Supplementary Note: Sequential redesign of a nanobody against an ABM domain-containing protein from Elasticomyces elasticus

The target is an ABM domain-containing protein from the fungus Elasticomyces elasticus, and the binder is a single-domain antibody (nanobody) of 114 residues. Every structure and every effect on binding described here is computed; none has been measured. Residues are numbered sequentially along each chain as shown.

Target sequence: MAETNPITLVAIVRIKDGKEARAKELWRMMHEDILANEFGRVAFRLHHQTDQPGTYIVIYEYASEAVRDEFMAKPLHVKVSTASKSEGLLVREVELGTDIRWVRPVEFQ

Starting nanobody sequence: QVQLVETGGGLVQPGGSLRLSCTASGFSIKYETMTWYRQAPGKQRELVAVISASSKYINYTDSVRGRFTISRDNTKNMVYLQMNSLKPEDTAVYYCNVINSYSWGQGTQVTVSS

Predicted complex (target, then binder):
Amino acid sequence: MAETNPITLVAIVRIKDGKEARAKELWRMMHEDILANEFGRVAFRLHHQTDQPGTYIVIYEYASEAVRDEFMAKPLHVKVSTASKSEGLLVREVELGTDIRWVRPVEFQ
Amino acid sequence: QVQLVETGGGLVQPGGSLRLSCTASGFSIKYETMTWYRQAPGKQRELVAVISASSKYINYTDSVRGRFTISRDNTKNMVYLQMNSLKPEDTAVYYCNVINSYSWGQGTQVTVSS
């Protein structure tokens, strides 16, 4: 059987004071697009950290590496990512290996 | 340490060409969607080009489409931007980055003088 090889991005982001509404607007755009166009392929989950205002955990679950490859280059995703950078929404830039982790599900047999 | 270093900028006449290089260290780009951005004085940083991990999905901002080509070499951990038919409006500091956001490097200055 061919293995799908699911992969997940987990990010911890801190949003600047006064920018949360804008960040949630961008995240709503991603959420709505995923529900409409990526059912069974991409799941988007957004959580706030209860003891640290302005801190969010952003999760993208991809059904396969091919799905990730396609989705990450999707025009809407690129547009949202660009907007967050150009508008300075984050307290600090996220760093791979620190604030962003690629993870896979643990399989229990 | 995780680092992206841009090189290859310079001063060039309109119509000229430059090839920018981005060297990644401290991580592998092979699973990452990589981007080029640029920032002119007094303007917001804007997307120029994007390339997926497999290189299968590539896109450009409209003002550079047909003139610029993004490419990557995952075995050398490098990303490139070939810039042809340069115009004065392409004058900016150019940065490469991982699409999911990463600390900006110094960038490389491209100046196209009319």
């Amino acid at each position: 059987m061919a293995e799908t090889n699911p992969i997940t991005l987990v990010a911890i982001v801190r949003i600047k004071d006064g920018k949360e509404a804008r960040a949630k607007e961008l995240w709503r755009m991603m959420h709505e697009d995923i529900l409409a166009n990526e059912f069974g392929r991409v799941a988007f989950r957004l959580h706030h950290q209860t003891d640290q205002p302005g801190t969010y955990i952003v999760i993208y679950e991809y059904a396969s590496e091919a799905v990730r490859d396609e989705f990450m280059a999707k025009p809407l995703h690129v547009k949202v990512s660009t907007a967050s950078k150009s508008e300075g929404l984050l307290v600090r830039e996220v760093e791979l290996g620190t604030d962003i982790r690629w993870v896979r599900p643990v399989e229990f047999q | 340490q995780v680092q992206l270093v841009e090189t290859g900028g310079g001063l060039v006449q309109p119509g000229g060409s430059l090839r920018l290089s981005c060297t990644a260290s401290g991580f592998s780009i092979k699973y990452e969607t990589m981007t080029w951005y640029r920032q002119a004085p007094g303007k917001q940083r804007e997307l120029v080009a994007v390339i997926s991990a497999s290189s299968k999905y590539i896109n450009y901002t409209d003002s550079v489409r047909g003139r610029f080509t993004i490419s990557r070499d995952n075995t050398k951990n490098m990303v490139y931007l070939q810039m042809n038919s340069l115009k004065p409006e392409d004058t900016a500091v150019y940065y490469c980055n991982v699409i999911n956001s990463y600390s900006w490097g110094q960038g490389t200055q491209v100046t196209v003088s009319s």

In the modelled complex, the starting nanobody sits across a helical face of the target and the strand and loop beside it. Its CDR2 gathers around target Asp69: Ser52 and Ser54 hydrogen-bond to it, and Tyr57 packs on Asp69, Glu70 and Ala73. In CDR3, Ile99 packs on target Met72, His77 and Val78, while the backbone of Tyr102 pairs with that of target Val94. CDR1 reaches target Arg68, Met72, Leu96 and Trp102. Framework residues Tyr37, Leu47 and Trp104 add contacts with target Thr82, Lys85 and Val78. This design is the first reference; each later design is made from, and compared with, the reference of the moment.

1. Design 1 carries a single swap, S52K, in CDR2. It is predicted to weaken binding, so the reference stays. Ser52 hydrogen-bonds to and packs on target Asp69, whereas the model finds no settled placement for Lys52. Opposite charges alone would favor lysine beside aspartate, so the likelier problem is size: a long side chain replaces a very small one.

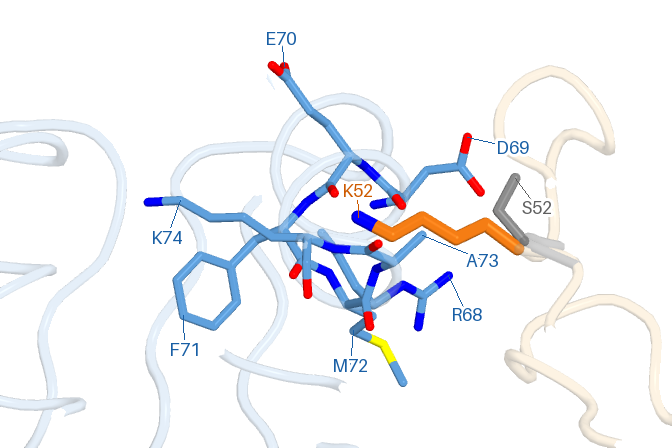
Close-up of S52K laid onto the earlier design's pose, with the old side chain gray, the new one orange, and target residues including Arg68, Asp69 and Glu70 blue. Throughout, dashed lines are the polar contacts of just the one model drawn; the description keeps to bonds found in a majority of the models.

2. Design 2 combines F27A/S52N/S101R/Y102F, touching all three CDRs. Binding is predicted to weaken, and the reference is kept. In the reference, Phe27 packs on target Leu96, Ser52 holds Asp69, Ser101 only grazes Lys85, Val94 and Ile100, and Tyr102 pairs through its backbone with Val94. None of the four new residues has a reliable modelled position. One plausible cost is Arg101, which brings positive charge near target Lys85, but the swaps cannot be separated.

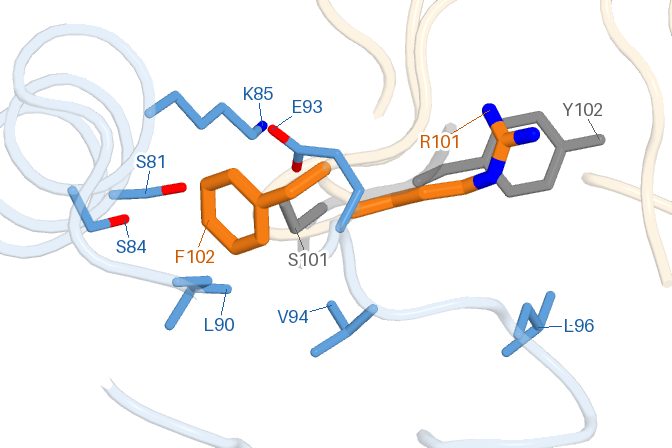
Close-up of Y102F and S101R laid onto the earlier design's pose, near target Lys85, Leu90 and Val94.

3. Design 3 joins Y57N in CDR2 to S103K in CDR3. The pair is predicted to weaken binding, leaving the reference unchanged. Tyr57 lies against target Asp69, Glu70 and Ala73; Ser103 makes only slight contact with Glu93 and Val94. The new contacts are not resolved with any confidence. Asparagine lacks the aromatic ring that covers this patch, which may explain the loss, though Lys103 could also contribute.

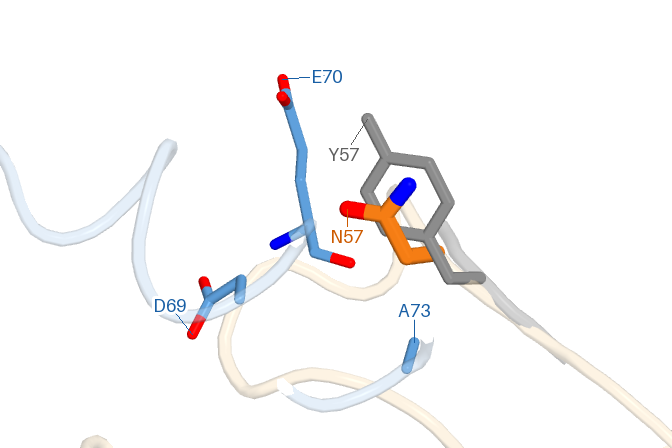
Close-up of Y57N beside target Asp69, Glu70 and Ala73.

4. Design 4 carries F27Y/Y31H/S101D/Y102F, in CDR1 and CDR3. The set is predicted to strengthen binding by a large margin and becomes the new reference. Phe102 gives up the backbone pairing with target Val94 and packs on Ser84, Lys85 and Leu90. The backbone of Asp101 hydrogen-bonds to Lys85, and Asn97 gains a hydrogen bond to the same lysine. His31 packs on Trp102, and its backbone bonds to Arg68. There are costs: Tyr27 has no steady contact, and Glu32 loses its contacts with Leu96 and Trp102. Negative charge at 101 probably suits the neighborhood of Lys85, but the gain belongs to the set.

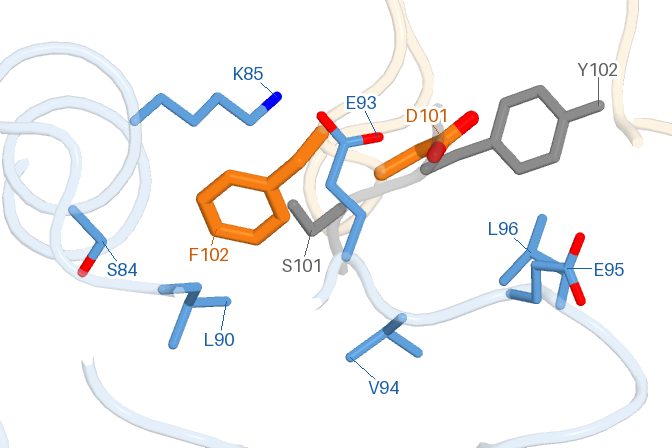
Close-up of Y102F and S101D near target Ser84, Lys85 and Leu90.

5. Design 5 applies Y27F/H31R/D101S/F102Y, restoring the starting residues at 27, 101 and 102 and placing arginine at 31. It is predicted to weaken binding strongly; the reference from design 4 stands. His31, Asp101 and Phe102 all had defined contacts, with target Arg68 and Trp102, Lys85, and Leu90 among their partners, and the model no longer places their replacements with certainty. Arg31 may be repelled by Arg68, although the other three swaps could matter as much.

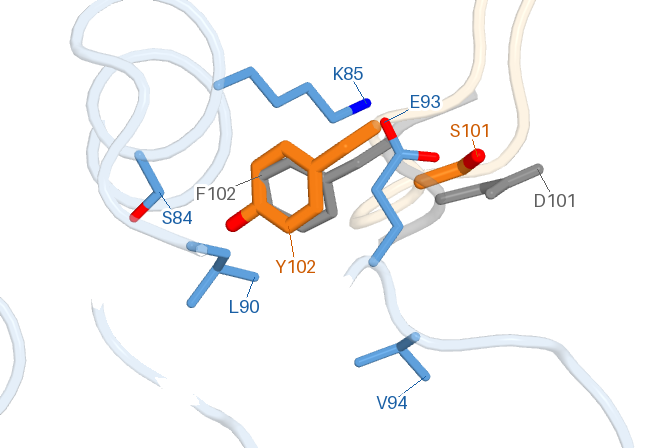
Close-up of F102Y and D101S laid onto the earlier design's pose, near target Lys85, Leu90 and Val94.

6. Design 6 makes two CDR2 swaps, S52T/S54Y. Together they are predicted to weaken binding by a wide margin, and the reference holds. Both serines hydrogen-bond to target Asp69, with Ser54 using its backbone as well. Neither Thr52 nor Tyr54 gets a dependable modelled contact. Both are larger than serine, so crowding around Asp69 is a reasonable inference.

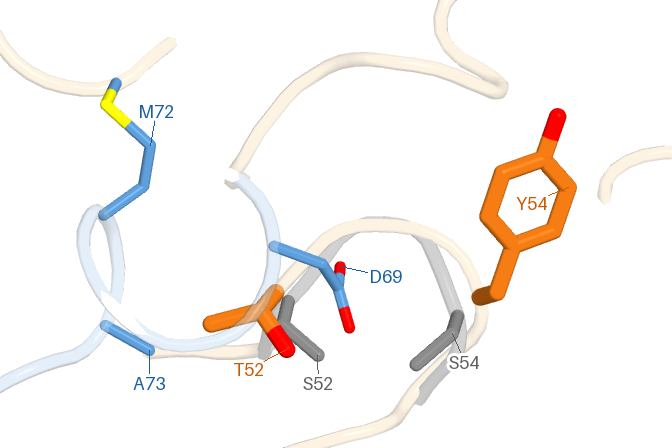
Close-up of S52T and S54Y laid onto the earlier design's pose, near target Asp69, Met72 and Ala73.

7. Design 7 tests S54R/K56D, again in CDR2. Predicted binding weakens strongly, so nothing is carried forward. Ser54 bonds to target Asp69, and Lys56 sits at the edge of the same residue. The altered loop has no clear modelled arrangement. Asp56 replaces a positive charge with a negative one near Asp69, a likely source of repulsion, but the share due to Arg54 is unknown.

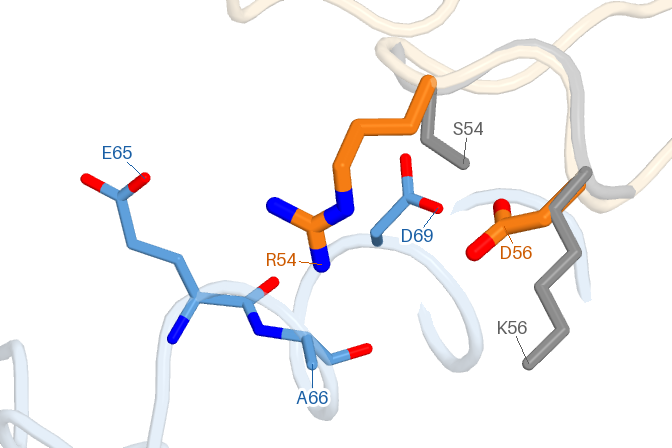
Close-up of S54R and K56D laid onto the earlier design's pose, near target Glu65, Ala66 and Asp69.

8. Design 8 spreads H31T/V50M/K56I/Y57D over CDR1 and CDR2. The combination is predicted to weaken binding strongly, and the reference remains. It replaces His31, which contacts target Arg68 and Trp102; Val50, which packs on Val78; Lys56, at the edge of Asp69; and Tyr57, which packs on Asp69 and Glu70. No trustworthy contacts emerge for the replacements. Asp57 would set negative charge against two acidic target residues, one probable penalty among several changes.

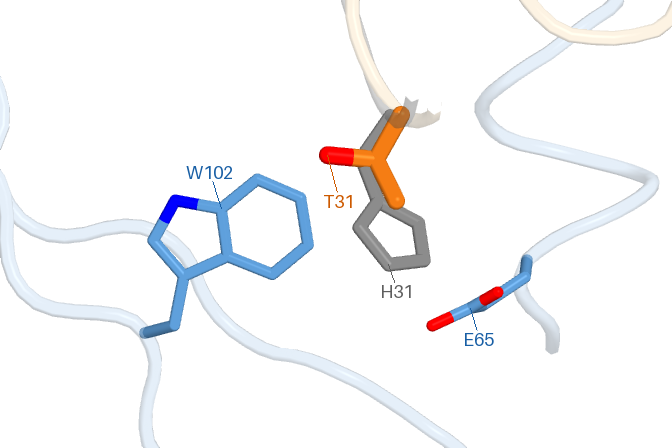
Close-up of H31T laid onto the earlier design's pose, near target Glu65 and Trp102.

9. Design 9 brings together H31Y/Y57L/D101E/F102D. It is predicted to weaken binding strongly and is set aside. The swaps affect His31 at target Arg68 and Trp102, Tyr57 at Asp69 and Glu70, Asp101 at Lys85, and Phe102 at Ser84, Lys85 and Leu90. The model leaves all four new side chains uncertain. Asp102 puts a charge where a hydrophobic ring packed near Leu90, a probable but not isolated cause.

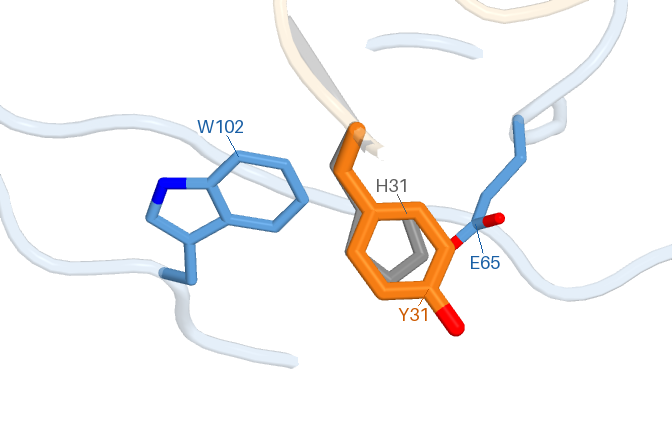
Close-up of H31Y laid onto the earlier design's pose, near target Glu65 and Trp102.

10. Design 10 changes one residue, Y57K. This swap alone is predicted to weaken binding strongly, and the reference is unchanged. Tyr57 packs on target Asp69 and Glu70; Lys57 has no firm modelled contact. Because lysine's positive charge should be attracted to those acidic residues, the result suggests that the aromatic surface matters more here than charge.

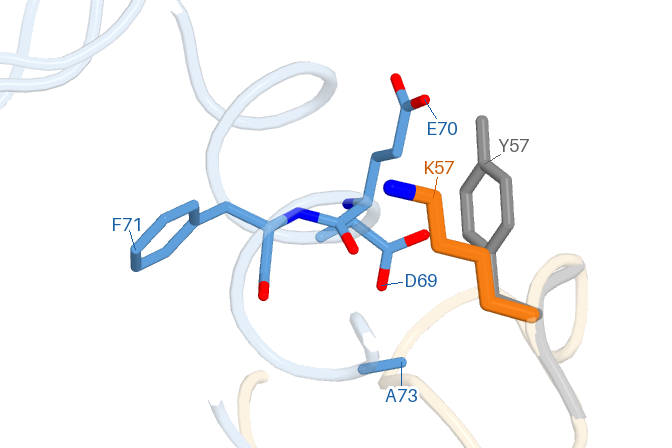
Close-up of Y57K laid onto the earlier design's pose, near target Asp69, Glu70, Phe71 and Ala73.

11. Design 11 carries Y57L/V98E/N100W/D101Y, mostly in CDR3. Predicted binding weakens strongly, and the reference is retained. The backbones of Val98 and Asp101 both hydrogen-bond to target Lys85, while Asn100 lightly touches Met72, His77, Ser81 and Lys85. These interactions are not reproduced with confidence. Trp100 is far bulkier than asparagine and may disturb the loop, but four simultaneous swaps prevent a firm assignment.

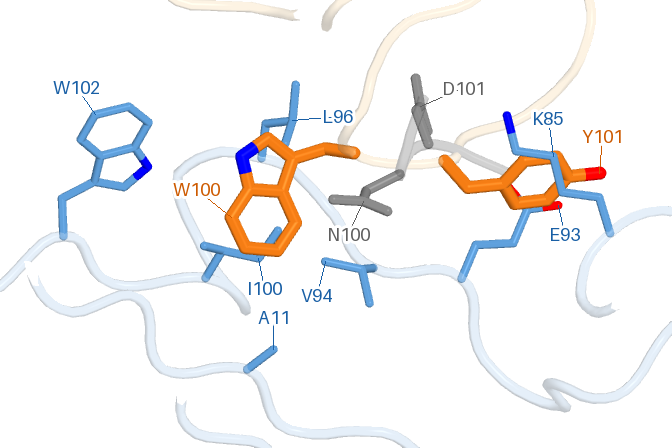
Close-up of N100W and D101Y laid onto the earlier design's pose, with target residues including Lys85, Leu96 and Trp102.

12. Design 12 pairs S52N with Y57A in CDR2. The two are predicted to weaken binding strongly, so the reference persists. Ser52 bonds to target Asp69, and Tyr57 covers Asp69 and Glu70. The replacements have no assured position in the model. Alanine removes the whole ring at 57, a likely loss of packing, though Asn52 may share the blame.

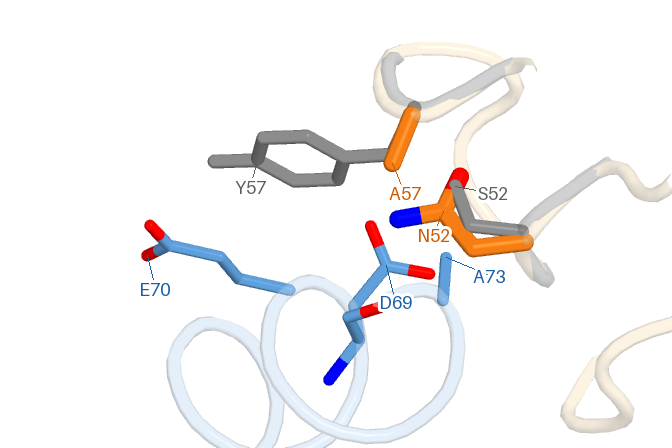
Close-up of Y57A and S52N laid onto the earlier design's pose, near target Asp69, Glu70 and Ala73.

13. Design 13 combines S54H in CDR2 with D101F in CDR3. It is predicted to weaken binding by a large margin, and the reference is kept. Ser54 bonds to target Asp69, and the backbone of Asp101 bonds to Lys85; the model secures neither interaction after the change. Phe101 lacks the negative charge that may favor Lys85, but His54 is an equally open explanation.

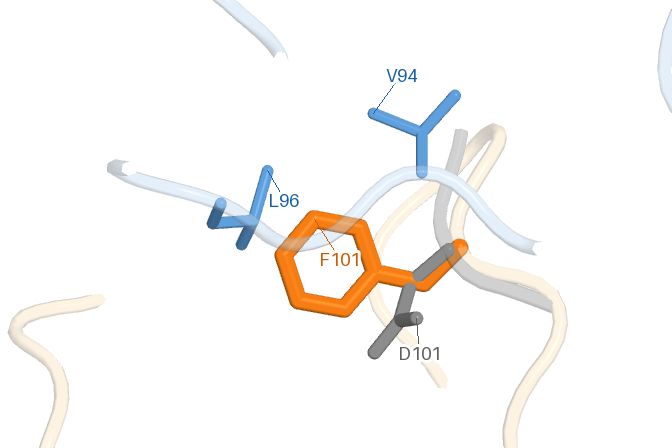
Close-up of D101F laid onto the earlier design's pose, near target Val94 and Leu96.

14. Design 14 makes the CDR2 swaps S54N/Y57N. Binding is predicted to weaken strongly, and the reference stays in place. Ser54 and Tyr57 both engage target Asp69, with Tyr57 also covering Glu70. Their asparagine replacements lack convincing modelled contacts. Loss of the aromatic ring at 57 again fits the result, without excluding an effect at 54.

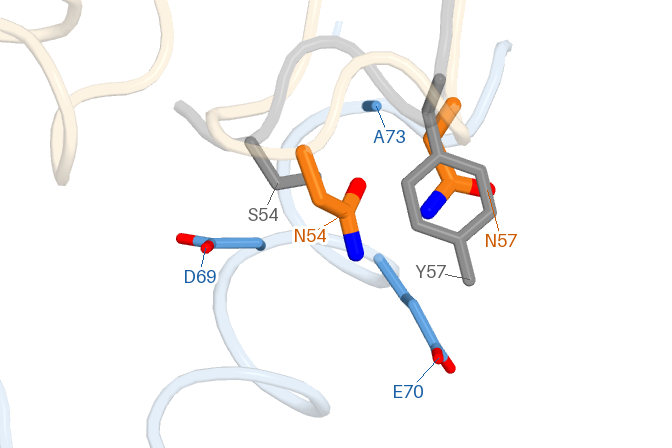
Close-up of Y57N and S54N near target Asp69, Glu70 and Ala73.

15. Design 15 joins S28T in CDR1 to N100D in CDR3. The pair is predicted to strengthen binding and becomes the new reference. Residue 28 has no steady target contact before or after. At 100, the light touches of asparagine give way to hydrogen bonds from Asp100 to target His77 and Ser81. Those polar partners plausibly favor aspartate, so position 100 is the likelier source of the gain, although the swaps are not tested apart.

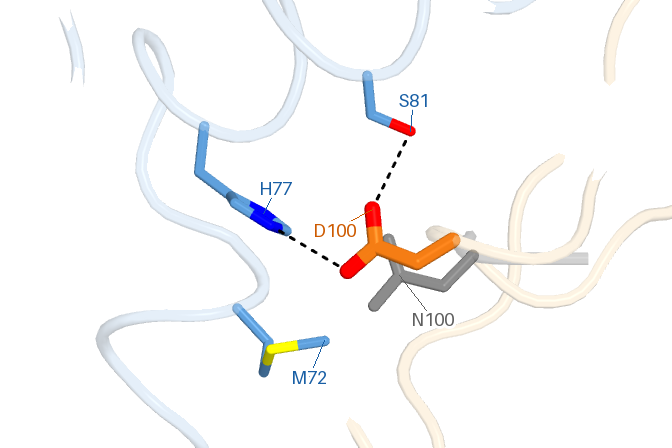
Close-up of N100D near target Met72, His77 and Ser81.

16. Design 16 carries T33A/D100Q/D101E/F102V. It is predicted to weaken binding strongly, and the reference from design 15 stands. Ala33 still packs on target Met72, and the backbone of Glu101 bonds to Lys85. Gln100, however, packs on Met72 in place of the hydrogen bonds to His77 and Ser81. Val102 keeps Leu90, loses Lys85 and reaches Arg92 and Glu93, while Val50 gains Ala73. Losing the polar contacts at 100 may hurt, but the mixed contacts do not fully explain so large a drop.

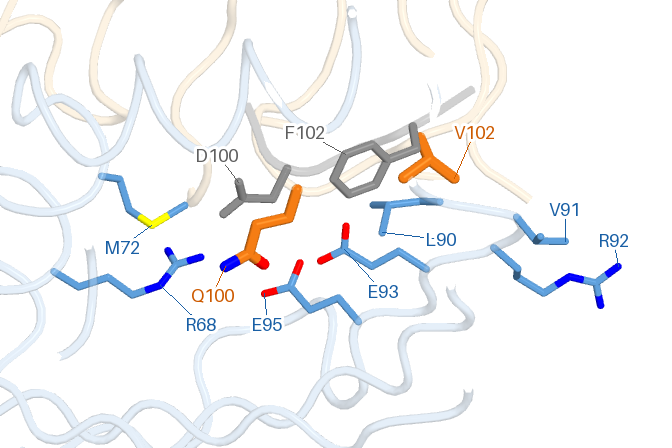
Close-up of F102V and D100Q, with target residues including Met72, Leu90 and Arg92.

17. Design 17 returns to position 52 with S52T alone. This swap is predicted to weaken binding strongly; the reference does not change. Ser52 hydrogen-bonds to and packs on target Asp69, but Thr52 has no certain modelled contact. Threonine keeps the hydroxyl group and adds only a methyl, so tight space is the likeliest reason.

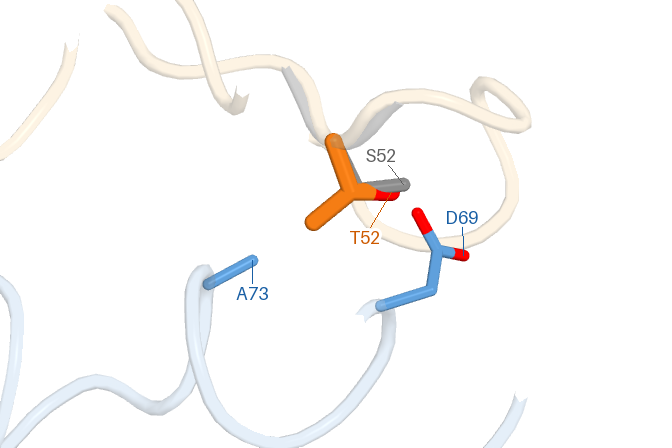
Close-up of S52T laid onto the earlier design's pose, near target Asp69 and Ala73.

18. Design 18 combines N59F in CDR2 with D101E in CDR3. The pair is predicted to weaken binding, and the reference remains. Asn59 barely meets target Pro75, and Phe59 finds no steady partner. Glu101 packs on Leu96, as does Val2, but Asn97 loses its hydrogen bond to Lys85. That lost polar contact may outweigh the added packing; which swap causes it is unclear.

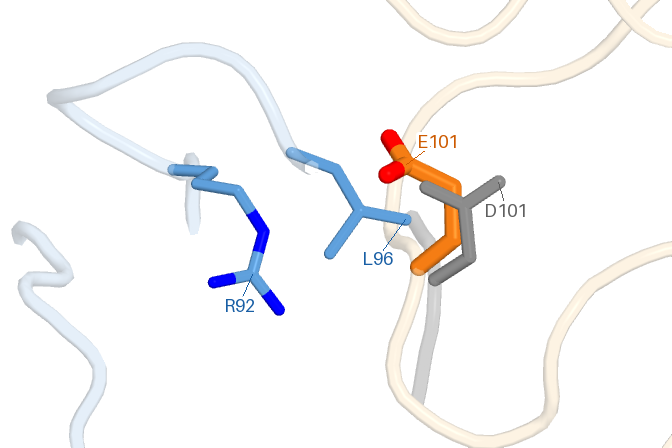
Close-up of D101E near target Arg92 and Leu96.

19. Design 19 makes one CDR3 swap, N97S. It is predicted to strengthen binding and becomes the reference. Ser97 keeps the hydrogen bond to target Lys85 that Asn97 made. Elsewhere, Val2 packs on Leu96 and Asp101 forms a salt bridge with Arg92. The smaller serine may let the loop settle more favorably, an inference the contacts allow but do not prove.

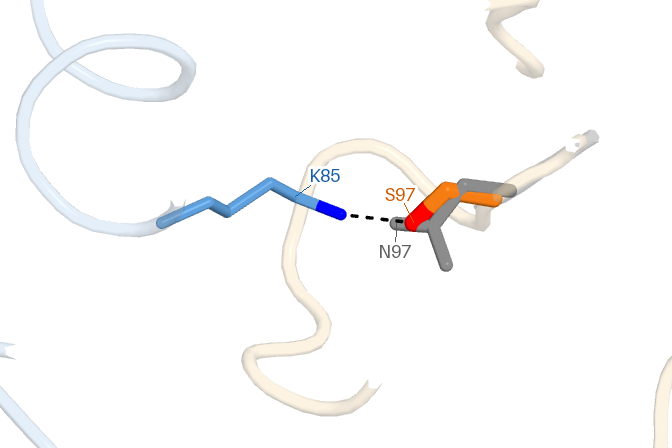
Close-up of N97S near target Lys85.

Design 19 is the best of the series, with predicted binding far stronger than that of the starting nanobody. It differs from the start by F27Y/S28T/Y31H/N97S/N100D/S101D/Y102F.

Final nanobody sequence: QVQLVETGGGLVQPGGSLRLSCTASGYTIKHETMTWYRQAPGKQRELVAVISASSKYINYTDSVRGRFTISRDNTKNMVYLQMNSLKPEDTAVYYCSVIDDFSWGQGTQVTVSS

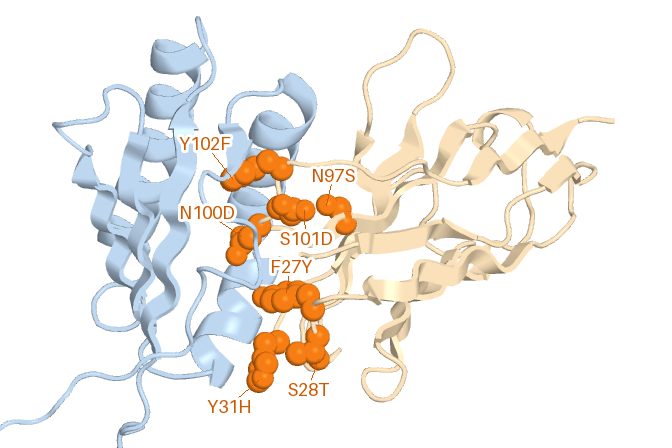
The whole final complex, with the target pale blue, the binder pale orange, and the side chains that differ from the start shown as orange spheres.

What this target wants from a binder, as far as the predictions show, is a compact polar CDR2 and an acidic CDR3 ending in a hydrophobic ring. At binder position 52 they favor serine against target Asp69: lysine and threonine each weaken binding alone, so larger side chains are best avoided. Serine is also favored at 54, but every alternative there was tested alongside another swap. Position 57 favors tyrosine over target Asp69 and Glu70. Lysine fails there alone, and asparagine, aspartate, leucine and alanine all appear in weakened combinations.

In CDR3, the predictions favor aspartate at 100 and 101, near target Arg68, Lys85 and Arg92, and phenylalanine at 102, against Val13, Leu90 and Val91. Glutamate at 101 appears only in weakened designs, so negative charge by itself may not be enough. This evidence comes from combined swaps. Serine at 97 has clearer support, since N97S improves the prediction alone. Histidine at 31 belongs to the favored set, but its own contribution is unknown. Framework residues Tyr37, Leu47 and Trp104 contact the target in the final model and are never varied, so keeping them is the cautious choice.